User: A lone arginine sits among the lysines of a largely helical site on this archaeal DUF5611 family protein.

The target, possibly one domain of the protein, is: MKFDIKRGHGSSLEGDGLRKLMQDILGPVKEKDDGTLVTSFGATTQFEVKMLSKTVLSVVSESDKKASPEAMGESSKKYNKFMEAATGFNSKERTKRLKKKAKDGKL

The starting nanobody is: QVQLVESVGGLVQPGDSLRLSCAASGPISRNTIMAWFRQVPGKEREFVSHITEFGDINYADSVEGRFTISRDSAKRTVYLQMNTLAPEDTAAYYCAAYDLLDWEDDSDSSVTSWGQGTLVTVSS

Here is the predicted structure of the unmutated complex.
Amino acid sequence: MKFDIKRGHGSSLEGDGLRKLMQDILGPVKEKDDGTLVTSFGATTQFEVKMLSKTVLSVVSESDKKASPEAMGESSKKYNKFMEAATGFNSKERTKRLKKKAKDGKL
Amino acid sequence: QVQLVESVGGLVQPGDSLRLSCAASGPISRNTIMAWFRQVPGKEREFVSHITEFGDINYADSVEGRFTISRDSAKRTVYLQMNTLAPEDTAAYYCAAYDLLDWEDDSDSSVTSWGQGTLVTVSS
Repeated sequence: MKFDIKRGHGSSLEGDGLRKLMQDILGPVKEKDDGTLVTSFGATTQFEVKMLSKTVLSVVSESDKKASPEAMGESSKKYNKFMEAATGFNSKERTKRLKKKAKDGKL
Repeated sequence: QVQLVESVGGLVQPGDSLRLSCAASGPISRNTIMAWFRQVPGKEREFVSHITEFGDINYADSVEGRFTISRDSAKRTVYLQMNTLAPEDTAAYYCAAYDLLDWEDDSDSSVTSWGQGTLVTVSS
């Protein structure tokens, strides 16, 4: 899934910025051959992130459906914190931006 | 129109956990938002949480950190994991569906489909 990055915010992710952010909020990070960064946390078994441009973040996630309540809670908290820090938009702002894209036929 | 069926709720003690599920039948599109609302008798229905088809999740302030919404797209099911339950969480819980185009924040005014509701009671 592709998410907007707030204008001017993308520079904080360039270089090692995205990797450090993932390590700080989510956990240990590995890198795929194509530069996609990968981690896991809580109930989230595979979390793949790539900065596609200064304004576009790619995120793909897989989760353990049988995870404990504690692991699910950790995943929810870390996901929202990471996505706000990475994009510069909180979850409600991200949903409003998706609504606008849907209205404009750009989803 | 999507039809929604919630799991059975329950009676639990303060500090306990409970998991609700909601099975959807009918079409779900990439514009569908699945949500949970709750209502204490004599009070207005309030937003609890929603999840978009794109993975964005919102919670009411009163439940954030304690409740987790998740989705299994293959089973067309949304879940609400409720941890650290307190007496103030006692309510009828409703599964809901919106179209993203009609979504108005935490409001239930644009909900297109409701579940039957299921009672969760946290003893005092």

How do they meet?

Expert: Numbering each chain sequentially, that arginine is the target's Arg94, which forms a salt bridge with the binder's Asp56 in CDR2. CDR3 lies along the target's helix from Lys92 to Lys103. All structures and effects on binding here are computed judgments of a modelled interface, not measurements.

User: What comes of glutamine in place of Thr52 and threonine in place of Ile57, both in CDR2?

Expert: The predicted effect is positive, and this becomes the working design. Gln52 hydrogen-bonds to the target's Thr95, which threonine only grazed. Thr57 keeps the backbone bond to the target's Ser91 and adds hydrogen bonds to Asn80. Either change could be responsible.

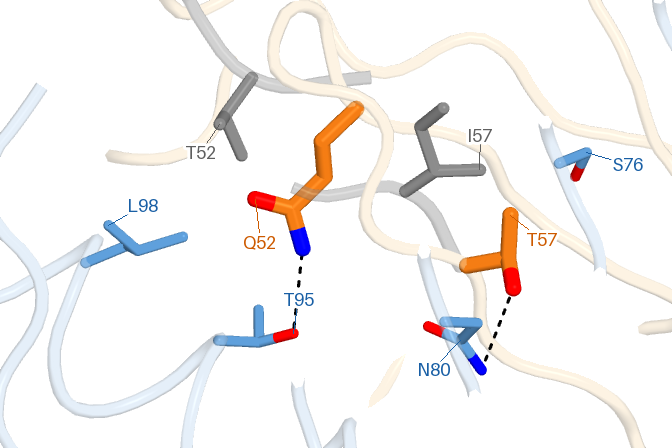
Gln52 and Thr57 are orange, the old side chains gray, and the target's Ser76, Asn80, Thr95 and Leu98 blue. Each close-up shows one of several predicted models, with close polar atoms joined by dashes; the text counts only contacts that most of the models share.

User: In CDR3, what about lysine in place of Leu101 with arginine in place of Trp103?

Expert: Predicted binding is greatly reduced, and no reliable pose emerges. Leu101 lay against the target's Ala102 and Lys103, and Trp103 against Thr95 and Lys96. Added positive charge probably suits this lysine-rich helix poorly.

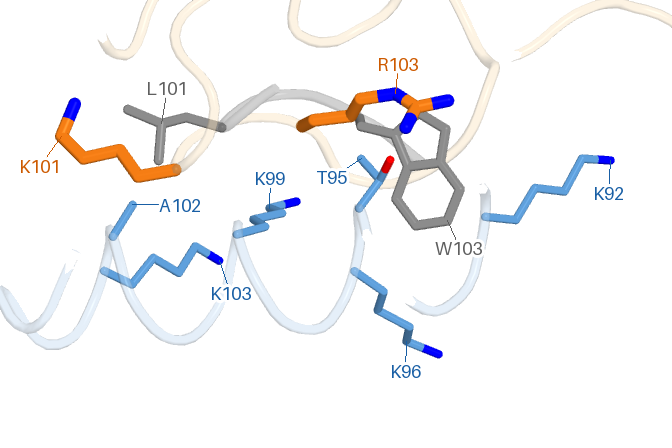
Lys101 and Arg103 are shown with the target's Thr95, Lys96, Lys99, Ala102 and Lys103.

User: And leucine in place of Met34, in CDR1?

Expert: The modelled interaction gets much stronger, so Leu34 is carried forward. Neither residue touches the target consistently, leaving the gain unexplained by contacts. Leucine may settle the nanobody's own core.

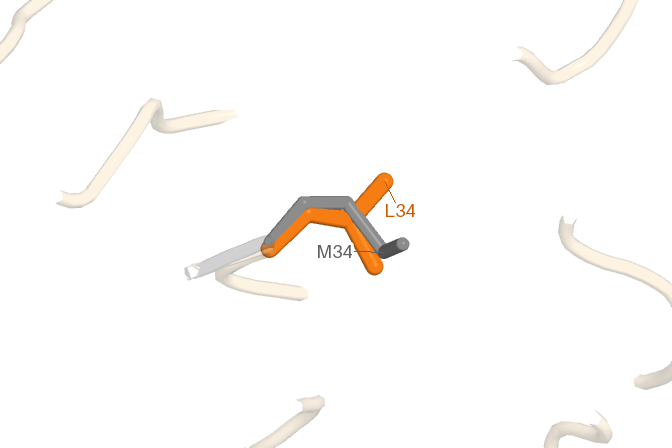
Leu34 replaces methionine, with no target residue near enough to draw.

User: How does alanine fare in place of Leu100, in CDR3?

Expert: It is far inferior by the score. Leucine rested on the target's Leu98 and Lys99, whereas alanine yields no dependable pose. A methyl group is presumably too short to cover that hydrophobic patch.

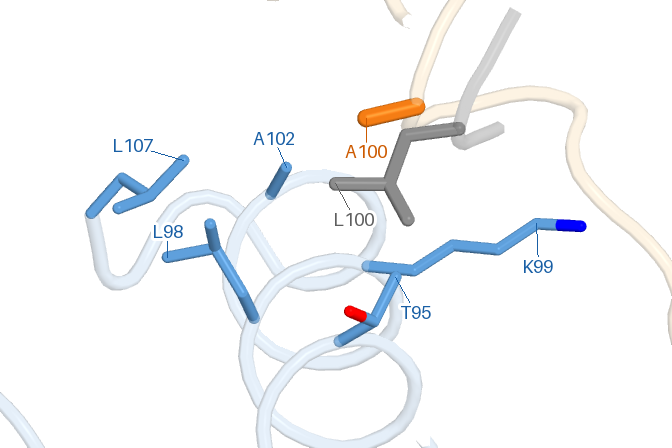
Ala100 is shown with the target's Leu98, Lys99 and their neighbours.

User: Suppose glutamate goes in place of Asp56 and alanine in place of Thr57?

Expert: The pair is predicted to impair binding. Glu56 keeps the links to the target's Arg94 and Tyr79 and also reaches Phe3 and Leu98. Ala57 loses the hydrogen bonds to Asn80, a plausible cause, though the changes are not separated.

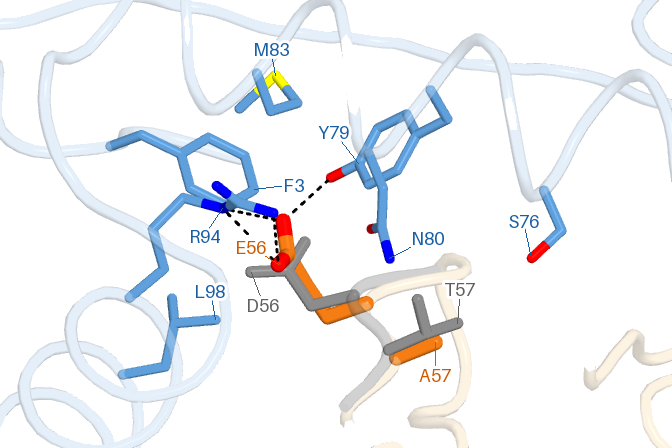
Glu56 and Ala57 appear with the target's Phe3, Tyr79, Asn80, Arg94 and Leu98.

User: What does asparagine do in place of Trp103?

Expert: The predicted effect is strongly negative, with no trustworthy pose. Tryptophan covered the target's Thr95 and Lys96 while its backbone bonded to Lys99. Asparagine adds no charge, so losing the broad ring seems damaging in itself.

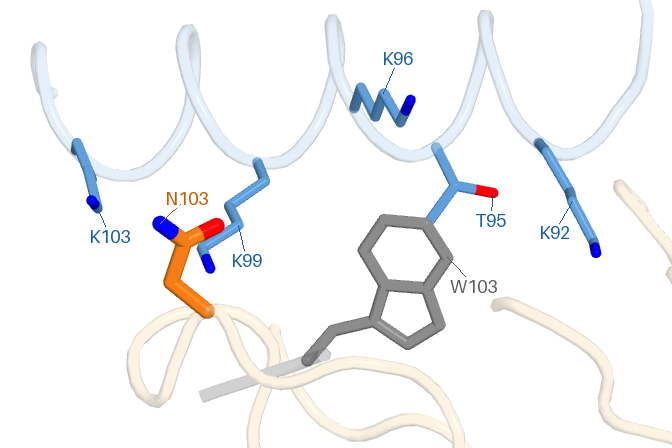
Asn103, overlaid on the earlier pose, is shown with the target's Thr95, Lys96 and Lys99.

User: What about threonine in place of Gln52 and isoleucine in place of Thr57, as at the start?

Expert: This variant is far inferior to the working design by the score. Thr52 gives up the hydrogen bond to the target's Thr95. Ile57 touches Ser76 and makes backbone bonds, but its side chain cannot hydrogen-bond to Asn80.

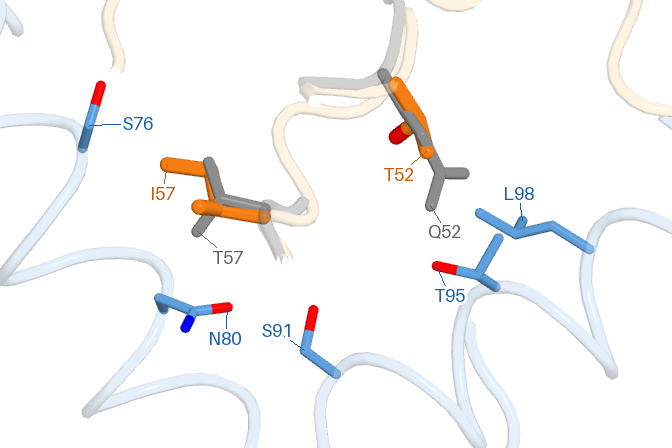
Thr52 and Ile57 are shown with the target's Ser76, Asn80, Ser91, Thr95 and Leu98.

User: And threonine in place of Gln52 alone?

Expert: Predicted binding is improved, and Thr52 joins the working design. The bond to the target's Thr95 goes, but the binder's Phe54 gains contact with Leu98 and Gly55 a backbone bond to Asn80. The shorter side chain may let CDR2 seat better. This points to Ile57 as the previous variant's problem, and to Thr57 as the source of the first gain.

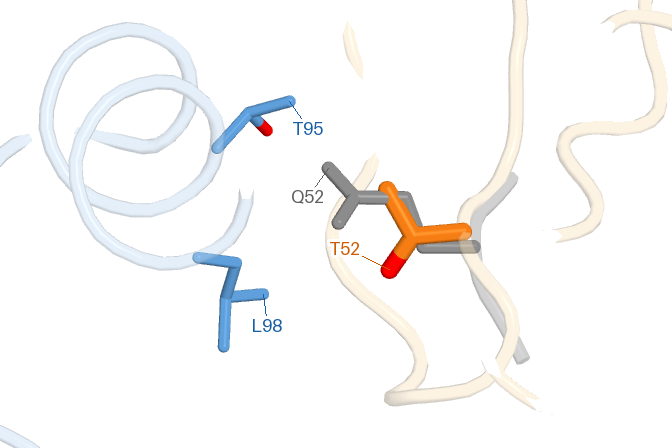
Thr52 replaces glutamine near the target's Thr95 and Leu98.

User: Next door to Thr57, how does arginine do in place of Asn58?

Expert: The modelled interaction gets weaker. Asparagine hydrogen-bonded to the target's Thr95 and the backbone of Lys92. Arginine still lies against Ser91 and Lys92 and bonds to Ser91, but loses the original bonds, which apparently need the compact amide.

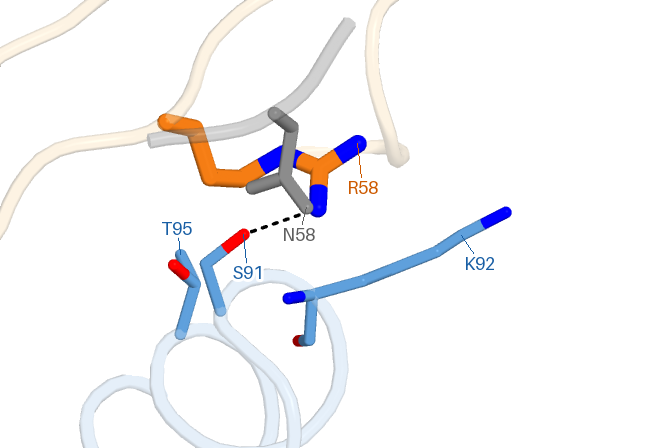
Arg58 is shown with the target's Ser91, Lys92 and Thr95.

User: What of lysine in place of Gly55 in CDR2, plus tryptophan in place of Asp105 in CDR3?

Expert: Together their predicted effect is negative. Lys55 reaches the target's Ser61 and Tyr79 but lacks glycine's backbone bond to Asn80. Trp105 trades a salt bridge with the target's Lys92 for simple packing. Either loss could matter.

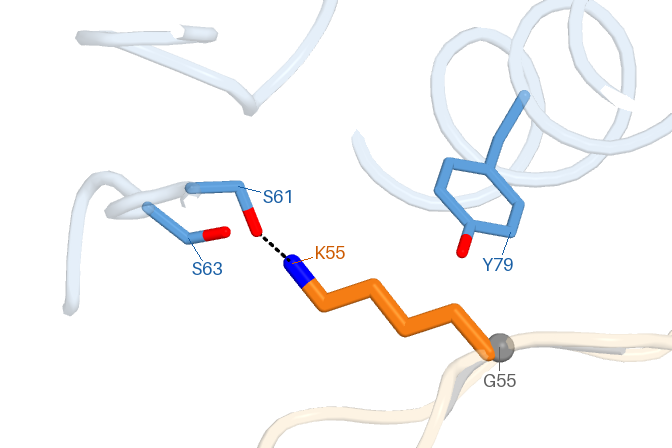
Lys55 is shown with the target's Ser61, Ser63 and Tyr79.

User: What happens with only lysine in place of Leu101?

Expert: Predicted binding is sharply reduced. Lysine touches the target's Ala102 and Lys103 just as leucine did, so the contacts do not explain it. Repulsion from the target's lysines is a reasonable inference.

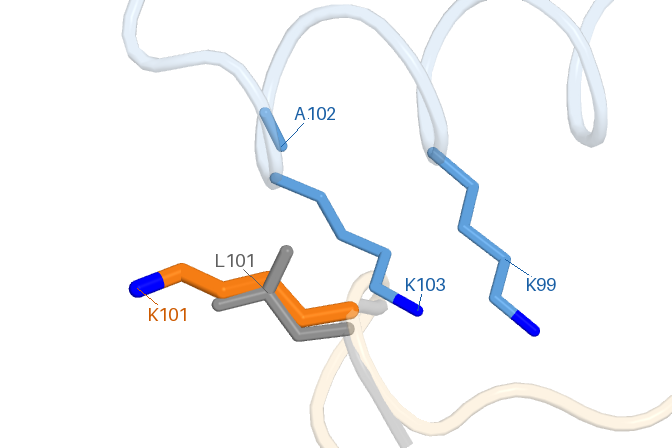
Lys101 is shown with the target's Lys99, Ala102 and Lys103.

User: And alanine in place of Asn58?

Expert: It is inferior by the score. Alanine merely brushes the target's Ser91, losing the bonds to Lys92 and Thr95. With both a longer and a shorter residue falling behind, asparagine's particular reach and polarity seem to count.

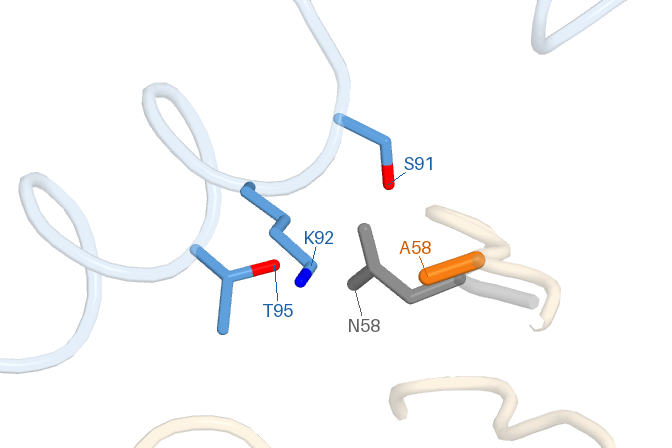
Ala58 is shown with the target's Ser91, Lys92 and Thr95.

User: How about isoleucine in place of Thr57 together with alanine in place of Asn58?

Expert: The modelled interaction gets much weaker. Both positions lose their hydrogen bonds, with Ile57 only skimming the target's Tyr79, Asn80, Ser91 and Arg94. The drop exceeds that for Ala58 alone, suggesting that isoleucine adds its own penalty.

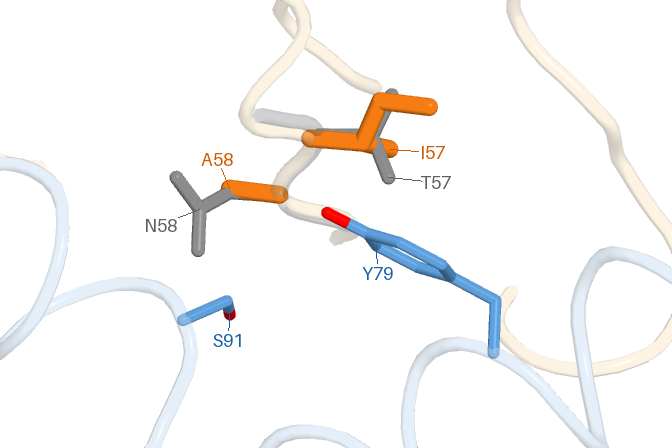
Ile57 and Ala58, with the old binder overlaid on the new pose, appear with the target's Tyr79 and Ser91.

User: What does serine do in place of Thr57?

Expert: Predicted binding is essentially unchanged, and threonine stays. Serine preserves the hydrogen bonds to the target's Asn80 and Ser91 while losing the packing against Asn80. The hydroxyl appears to matter more than the methyl.

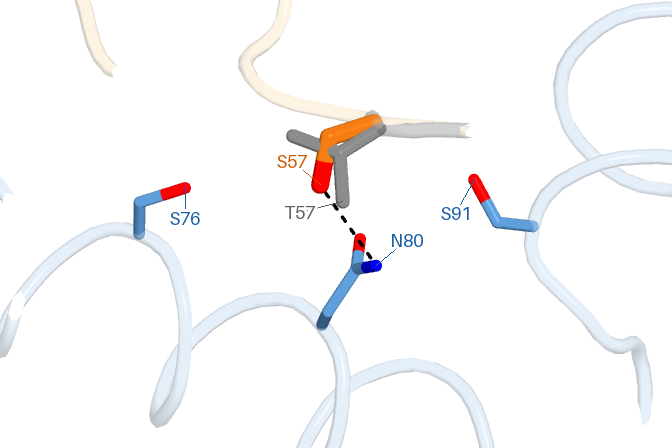
Ser57 is shown with the target's Ser76, Asn80 and Ser91.

User: And tyrosine in place of Thr57?

Expert: It is predicted to impair binding severely. Tyrosine lies across the target's Ser76, Lys77 and Asn80 and bonds to the Lys77 backbone. However, only its backbone still bonds to Asn80, and the binder's Asn58 loses its bond to Lys92. The hydroxyl probably needs to be on a short side chain.

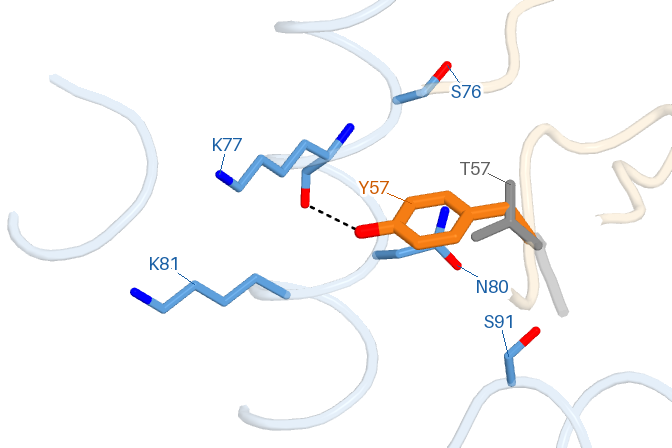
Tyr57 is shown with the target's Ser76, Lys77, Asn80, Lys81 and Ser91.

User: What about phenylalanine in place of Leu100?

Expert: The predicted effect is negative. The ring meets the target's Leu98 and Lys99 as leucine did, so contacts give no clear reason. Given the alanine result, leucine's size and shape may simply fit best.

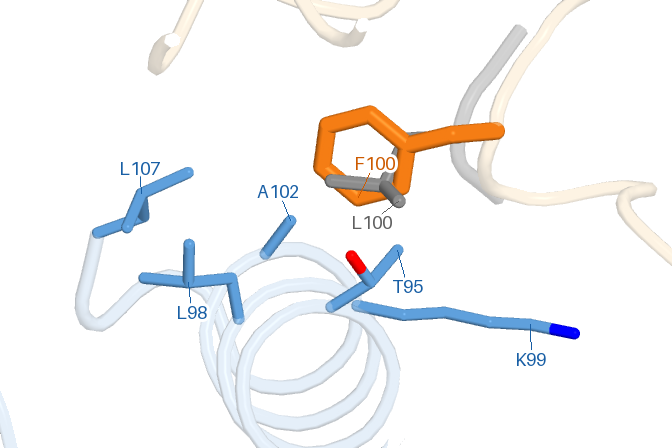
Phe100 is shown with the target's Leu98, Lys99 and their neighbours.

User: In CDR1, how does isoleucine fare in place of Asn31?

Expert: The two are about level by the score, so asparagine remains. Both sit at the fringe of the target's Ala102 and Leu107, probably too loosely for added hydrophobicity to help.

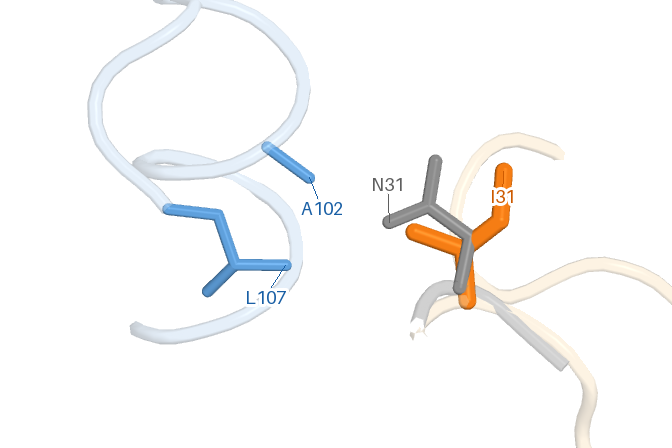
Ile31 is shown with the target's Ala102 and Leu107.

User: And leucine in place of Phe54, in CDR2?

Expert: Predicted binding is greatly reduced. Phenylalanine spanned the target's Met1, Leu98 and Leu107, with a backbone bond to Tyr79. Leucine keeps only Met1 and Leu98, and the binder's Gly55 and Thr57 lose contacts with Asn80. The ring seems to anchor the loop.

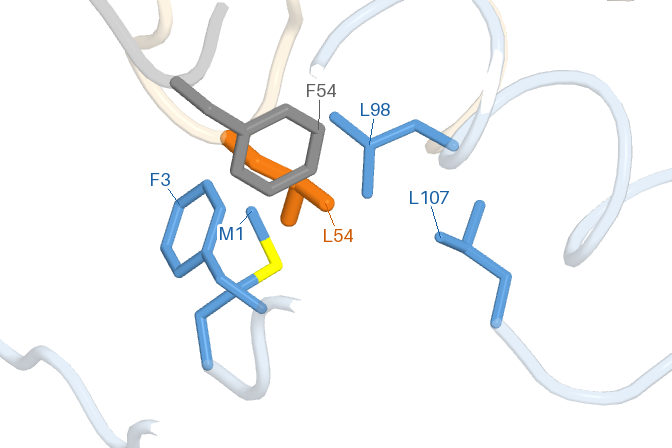
Leu54 is shown with the target's Met1, Phe3, Leu98 and Leu107.

User: Which design comes out best overall?

Expert: The one with leucine in place of Met34 and threonine in place of Ile57. It is far superior to the start by the score, and its interface is modelled with confidence.

Its sequence is: QVQLVESVGGLVQPGDSLRLSCAASGPISRNTILAWFRQVPGKEREFVSHITEFGDTNYADSVEGRFTISRDSAKRTVYLQMNTLAPEDTAAYYCAAYDLLDWEDDSDSSVTSWGQGTLVTVSS

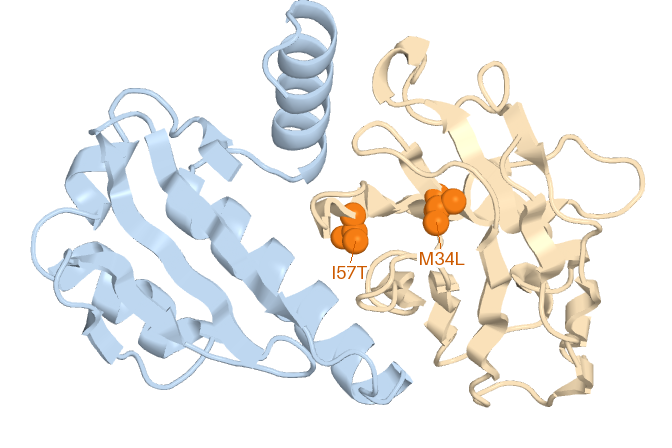
The final complex shows the target in pale blue and the binder in pale orange, with the changed side chains as orange spheres.

User: So what does this target want from a binder?

Expert: In CDR2, the predictions favor Phe54 on the target's hydrophobic Met1, Leu98 and Leu107, a small hydroxyl side chain at 57 for Asn80, and Asn58 for Lys92 and Thr95. In CDR3, they favor Leu100, Leu101 and Trp103 lying along the lysine-rich helix. The binder's Asp56 and Asp105 pair with the target's Arg94 and Lys92, though neither is changed alone. Threonine is preferred to glutamine at 52, and leucine to methionine at 34, away from the interface.

The predictions argue against positive charge at 101, smaller side chains at 54, 100 or 103, phenylalanine at 100, isoleucine or tyrosine at 57, and arginine or alanine at 58.